Biochemist: How does this 94-residue minibinder sit on its target, the bacterial protein YcfA?

Target: MKSISGKQLCKIVEQKGWVLKRITGSHHIYENPELEQILSIPVHRNQDLKVGTLRALMKIARLSEEDLL

Starting design: SKAKAKLIIAILKEVKAEMKEYLEKNPDIDKEDFLKAIDDKVAERLGEEGLEIQDIASFYGKKAMNAFLNFLDSLEDYYDEKAAEVKRLKKKKQ

Folding the sequences together gives this model.
């Protein structure tokens, strides 16, 4: 699977109901009121996330590969 | 478990000290580059133990994630303090 940037992932999770709560260093911290989970997305300019990191974040965010299109 | 939590905390403590020293040796580093270096070092050190940053939330919940966020805040504050100090020293030389 091709990766995407942290910036792109932020836009996607916002569309899925995740709310940005704070930015700490390079990490954009999201919460979802329905899931009681925290999502920490590293954002470094337009650099793509490592695939392993993207997969782990997608699992927490409950995203499929179709959600990234 | 408690053993993984202690390991993660120890790794963050070591990385915090290393990144402060790194900044002192590289005082002109751009903030974004410094923040990237922090993430890379954490990923490297956790990777040596077969862990990733997301494992903090999965294993230990909000409290462990808050410890990671406090670690990040501390280093960002340190960067901002040192950047302001460098700016003041340049003004005194003028």
């Amino acid at each position: 699977m091709k990766s995407i940037s942290g910036k792109q992932l932020c836009k996607i999770v916002e569309q899925k109901g995740w709310v940005l709560k704070r930015i700490t260093g390079s990490h954009h911290i999201y919460e979802n009121p329905e899931l009681e989970q925290i999502l920490s997305i590293p954002v470094h300019r337009n650099q793509d996330l490592k695939v392993g990191t993207l997969r782990a974040l997608m699992k927490i965010a409950r995203l499929s590969e179709e959600d990234l299109l | 478990s408690k053993a993984k939590a202690k390991l993660i905390i120890a790794i963050l403590k070591e990385v915090k000290a290393e990144m402060k020293e790194y900044l002192e040796k590289n005082p002109d580093i751009d903030k974004e580059d410094f923040l990237k270096a922090i993430d890379d070092k954490v990923a490297e050190r956790l990777g040596e133990e077969g862990l990733e940053i997301q494992d903090i939330a999965s294993f230990y919940g909000k409290k462990a994630m808050n410890a990671f966020l406090n670690f990040l805040d501390s280093l960002e504050d340190y960067y901002d303090e040192k950047a302001a100090e460098v700016k003041r020293l340049k003004k005194k030389k003028q």

Structural biologist: All the structures and binding effects here are computed, not measured. Binder helix 2 lies against target G25, S26, H27, H44 and R45. Helix 3 touches target A56 and L57 on a helix, while helix 4 covers the target's strand residues R22, T24, H27 and I29.

Biochemist: The first round is L35N, in helix 2, where leucine rests against target G25. What happens?

Structural biologist: Predicted affinity rises, so this becomes the parent sequence, the best so far and the basis for further mutations. Asparagine keeps the contact and may suit the loop's polar backbone better. Binder D73 also gains a hydrogen bond to target T24.

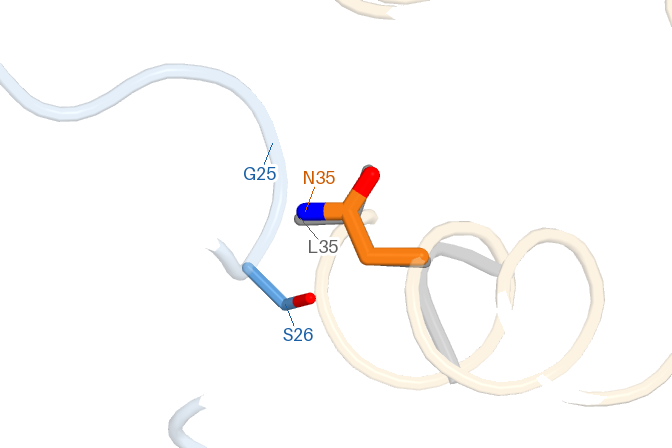
L35N beside target G25 and S26, with the old side chain gray, the new one orange and target residues blue. In every panel, a dashed line is a polar contact in that particular model; a bond that most other predictions lack is treated as absent in the text.

Biochemist: What about L69Y, in helix 4? That leucine touches target I29.

Structural biologist: It is computed to be unfavorable, and leucine stays. No reliable pose emerges, so I can only suggest that tyrosine is too bulky there.

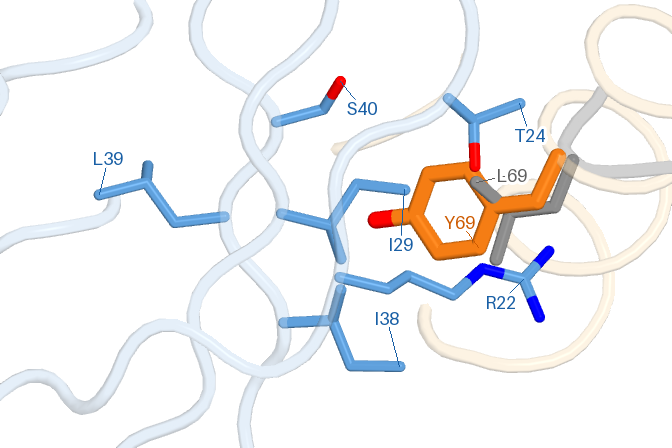
L69Y near target T24, I29 and I38.

Biochemist: And A57Q, in helix 3, where alanine hardly reaches target I38?

Structural biologist: Predicted affinity rises sharply, and the mutation is kept. Glutamine lies against target Q37 and I38 and hydrogen-bonds to the latter's backbone. Its length and amide probably bridge a gap that alanine cannot.

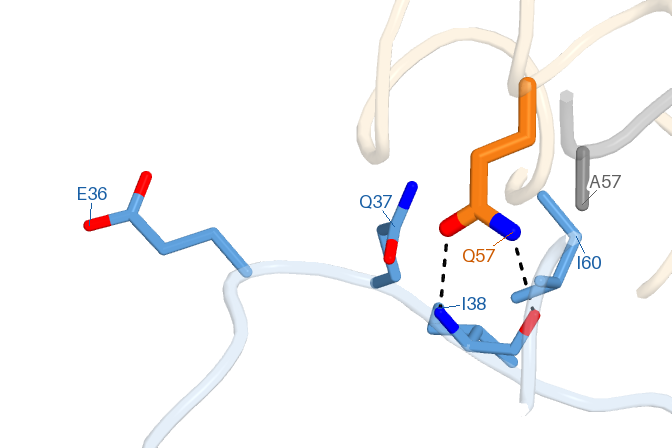
A57Q beside target Q37 and I38.

Biochemist: Next come N35H, Q57M, L72N and D73E together. In the parent sequence, N35 touches target G25, Q57 meets target Q37 and I38, L72 covers target T24 and H27, and D73 bonds to target R22 and T24.

Structural biologist: That design is far less likely to bind, by the model, and is dropped. Its placement is uncertain. Losing the glutamine's amide or the leucine's nonpolar surface could matter, but the effects are inseparable.

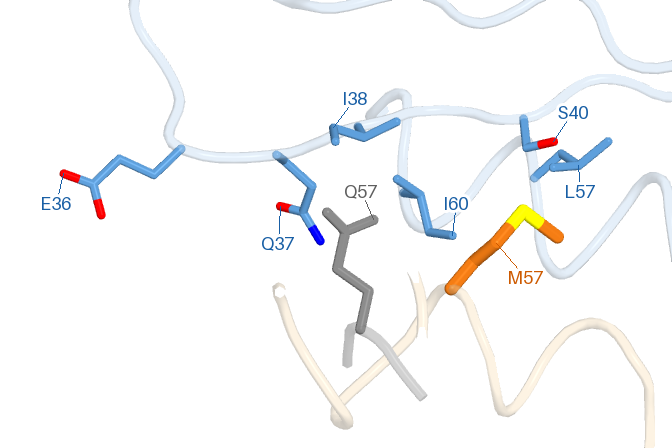
Q57M near target Q37, I38 and I60.

Biochemist: How do Q54E and F68W fare? Q54, in helix 3, now bonds to the backbone of target I38 and touches target L57 and I60. F68, in helix 4, leans on target H27.

Structural biologist: They are predicted to weaken binding greatly, so the parent sequence stands. The pose shifts, with E54 touching only target A56, while W68 keeps target H27 and hydrogen-bonds to target S40. A charge may be poorly tolerated at the nonpolar patch that Q54 covers.

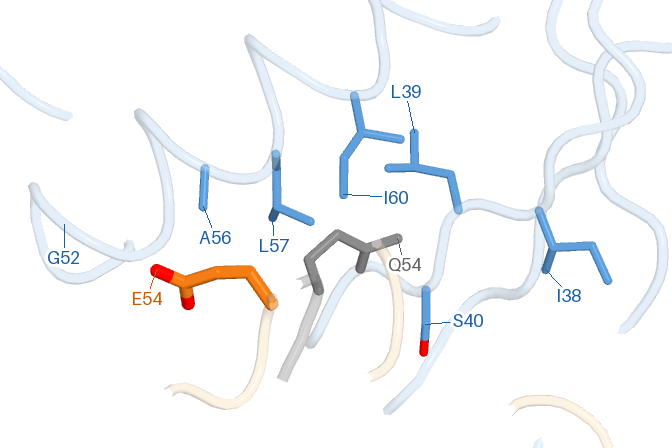
Q54E near target I38, A56, L57 and I60.

Biochemist: Then D73L and E76H, in helix 4? D73 forms a salt bridge with target R22, both acids hydrogen-bond to target T24, and E76 also bonds to the backbone of target G25.

Structural biologist: Predicted affinity falls steeply, and neither is kept. Both replacements merely graze the target, so the lost polar network is the likely cause.

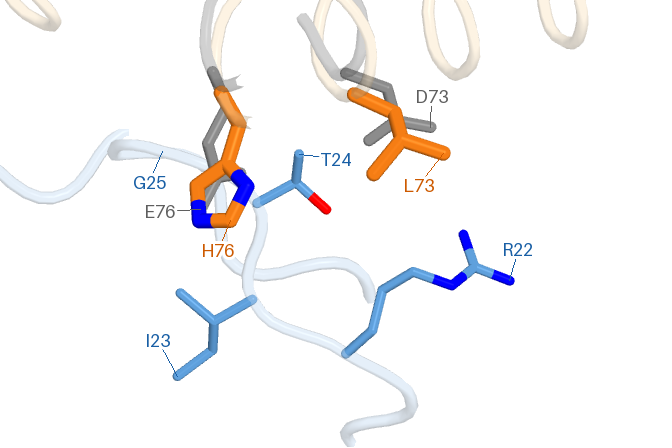
D73L and E76H beside target R22, T24 and G25.

Biochemist: This round combines E52M, S58E, F68W and E81K. Loop residue E52 touches target G52, T53 and A56, hydrogen-bonding to the threonine. S58 grazes target I60, F68 meets target H27, and E81 has no lasting contact.

Structural biologist: The set is computed to be favorable, and all four carry forward. M52 touches target G52, E58 just reaches target K59, and K81 has no stable partner. W68 keeps target H27 and again bonds to target S40. That bond may help, though no mutation is isolated, and suspicion for the earlier loss now leans toward Q54E.

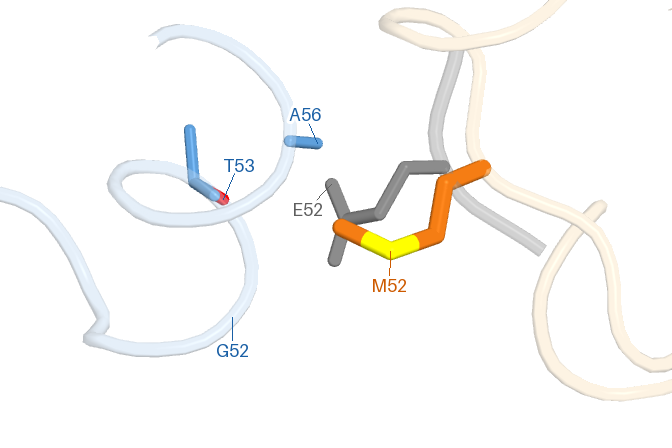
E52M beside target G52, T53 and A56.

Biochemist: What does D28G do, at a loop position with no regular target contact?

Structural biologist: Predicted binding is essentially unchanged, so D28 stays. Glycine makes no lasting contact either, which probably explains it.

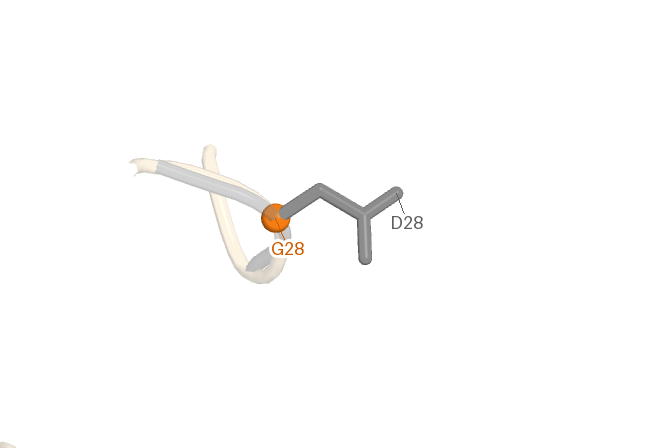
D28G, with no target residue close enough to draw.

Biochemist: And Q54W? In this parent sequence, the glutamine rests on target A56 and L57.

Structural biologist: The design is predicted to bind much more weakly and is set aside. Tryptophan keeps target A56 but loses target L57, perhaps because its rigid ring cannot fit where glutamine does.

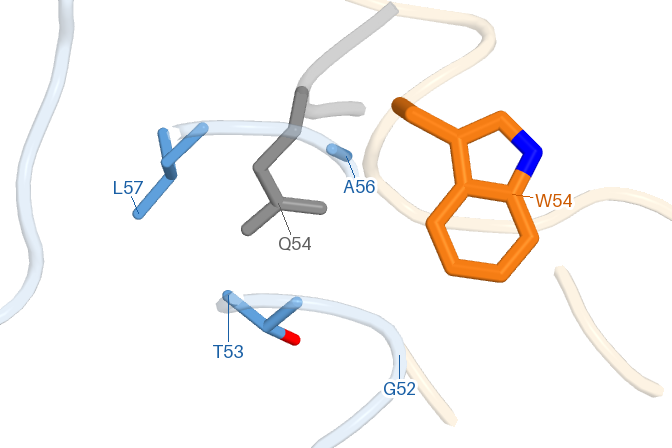
Q54W beside target A56 and L57.

Biochemist: What of L72Q with E76T? L72 covers target T24 and H27, and E76 bonds to target T24 and G25.

Structural biologist: The pair is computed to be strongly unfavorable and is discarded. Q72 loses target H27, while T76 keeps the backbone bond to target G25 but loses target T24. Helix 4 probably needs the nonpolar cover, the glutamate's reach, or both.

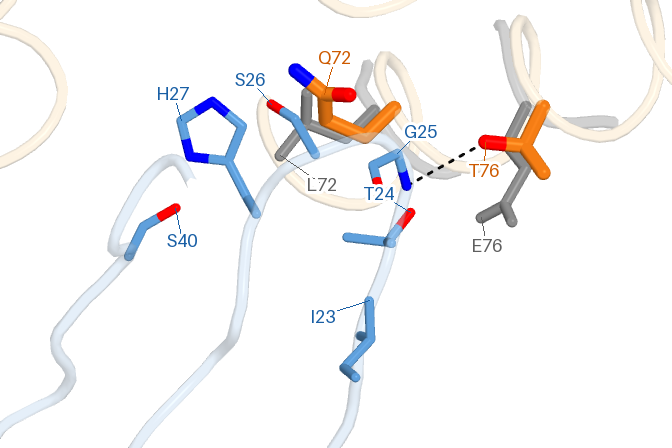
L72Q and E76T near target T24, G25 and H27.

Biochemist: Now D39T and Q57A. D39, in helix 2, hydrogen-bonds to target S26, H27 and H44, and Q57 still engages target Q37 and I38.

Structural biologist: Binding is much less likely, by the model, so the parent sequence holds. There is no trustworthy pose. Restoring alanine undoes an earlier gain, and threonine may not replace aspartate's bonds.

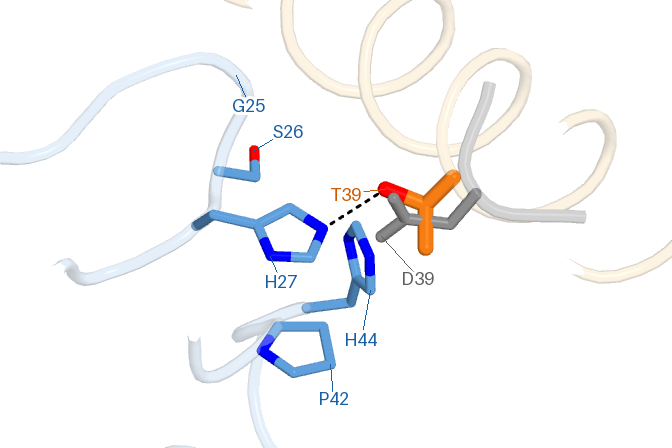
D39T near target S26, H27 and H44.

Biochemist: How about I38T in helix 2 and Y60K in a loop? Neither original residue consistently touches the target.

Structural biologist: They are predicted to strengthen binding, and both are kept. Neither new residue has a steady contact, so direct interactions don't explain it. Elsewhere, binder E32 and N35 gain hydrogen bonds to target S26, and Q57 trades its packing against target Q37 and I38 for target I60.

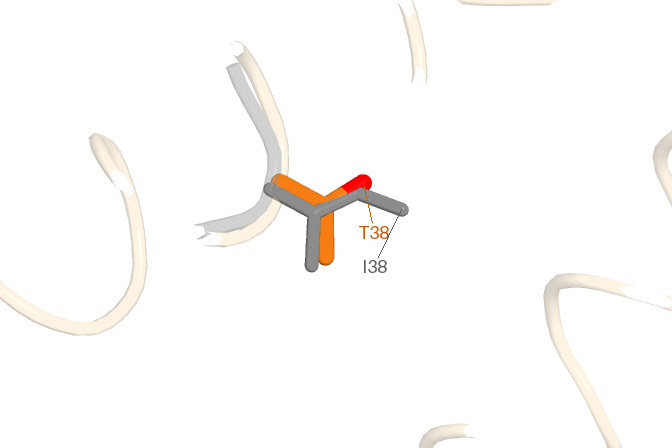
I38T, with no target residue near enough to show.

Biochemist: And Q54M with E58N, in helix 3? Q54 touches target A56 and L57, and E58 now forms a salt bridge with target K59.

Structural biologist: Predicted affinity falls a long way, and both are rejected. M54 retains only target A56, and N58 just brushes target I60. Either the lost packing or the lost salt bridge could be responsible.

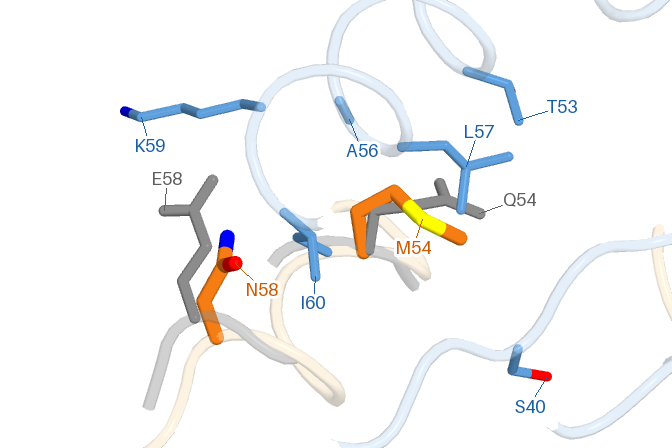
Q54M and E58N near target A56, L57, K59 and I60.

Biochemist: What happens with E32D and L72F? E32, in helix 2, bonds to target S26 and H44, while L72 sits on target T24 and H27.

Structural biologist: They are computed to be very unfavorable and are not adopted. The shorter D32 gives up both bonds for a salt bridge with target R45, possibly a poor trade. F72 keeps leucine's partners, though its bulk may also cost something.

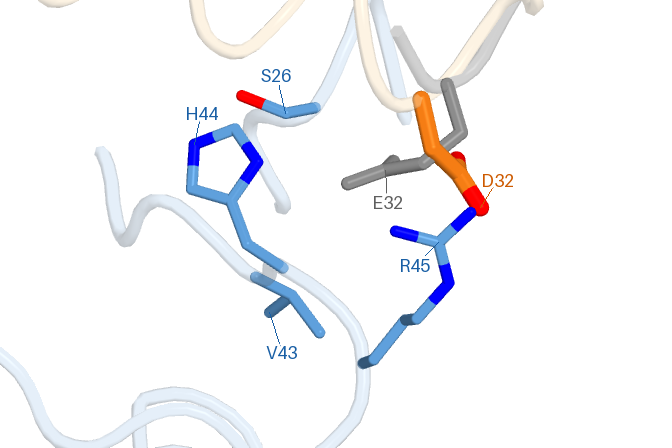
E32D near target S26, H44 and R45.

Biochemist: What about K36H and D73H? K36, in helix 2, lies against target H44, and D73 bonds to target R22 and T24.

Structural biologist: Much weaker binding is predicted, leaving the parent sequence in place. H36 still meets target H44, but H73 only skims target T24. As with D73L, losing the acid's bonds is a plausible cause.

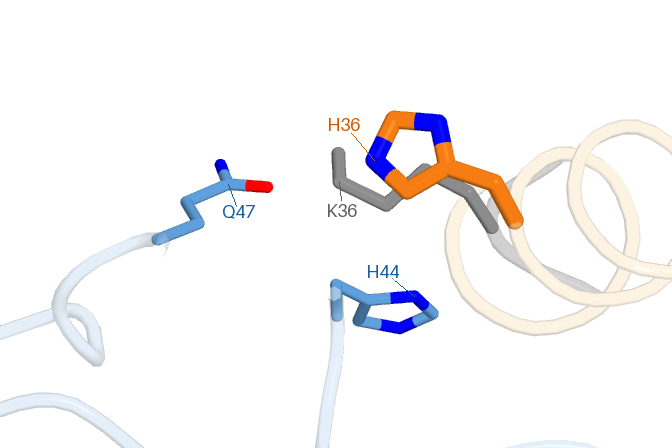
K36H beside target H44 and Q47.

Biochemist: And Q54R with L69V? Q54 contacts target A56 and L57, and L69 contacts target I29.

Structural biologist: Predicted affinity falls markedly, so neither is retained. V69 still reaches target I29, but R54 loses target L57, like every replacement at that position, suggesting that this contact matters.

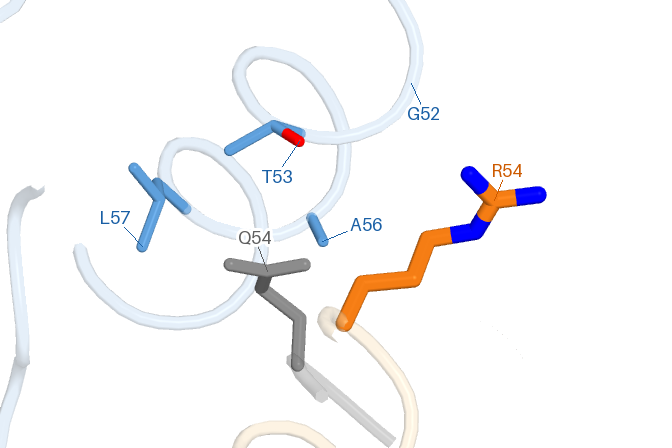
Q54R near target A56 and L57.

Biochemist: Which design comes out best?

Structural biologist: The one carrying L35N, I38T, E52M, A57Q, S58E, Y60K, F68W and E81K. It is predicted to bind far more tightly than the start, with a confidently modelled interface.

Final design: SKAKAKLIIAILKEVKAEMKEYLEKNPDIDKEDFNKATDDKVAERLGEEGLMIQDIQEFKGKKAMNAWLNFLDSLEDYYDKKAAEVKRLKKKKQ

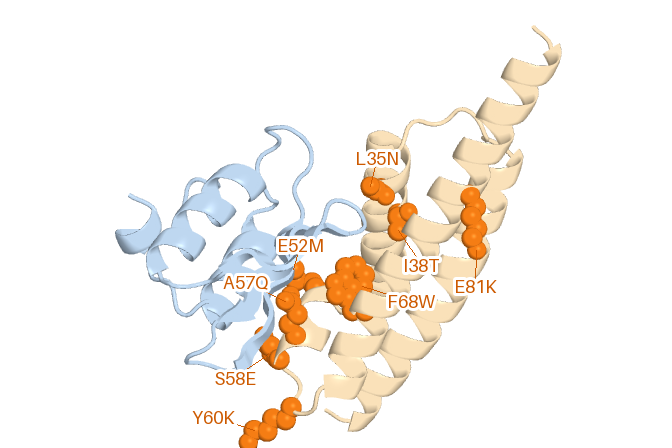
The final complex, with the target pale blue, the binder pale orange and side chains that differ from the start as orange spheres.

Biochemist: So what does YcfA want from a binder?

Structural biologist: Around target S26, H27 and H44, the predictions favor hydrogen-bonding side chains: binder E32, N35 and D39. Over the target's strands they favor nonpolar cover from binder W68, L69 and L72, bordered by the acids D73 and E76, which engage target R22, T24 and G25. Against the target's helix they favor binder glutamines at 54 and 57, with E58 paired to target K59.

Single mutations support binder N35, Q54, Q57 and L69; the rest is inferred from combinations. The predictions argue against large aromatics at binder 54 or 69 and, less directly, against charge or methionine at 54, polar residues at 72, and shortening or removing the interface acids at 32, 39, 73 and 76.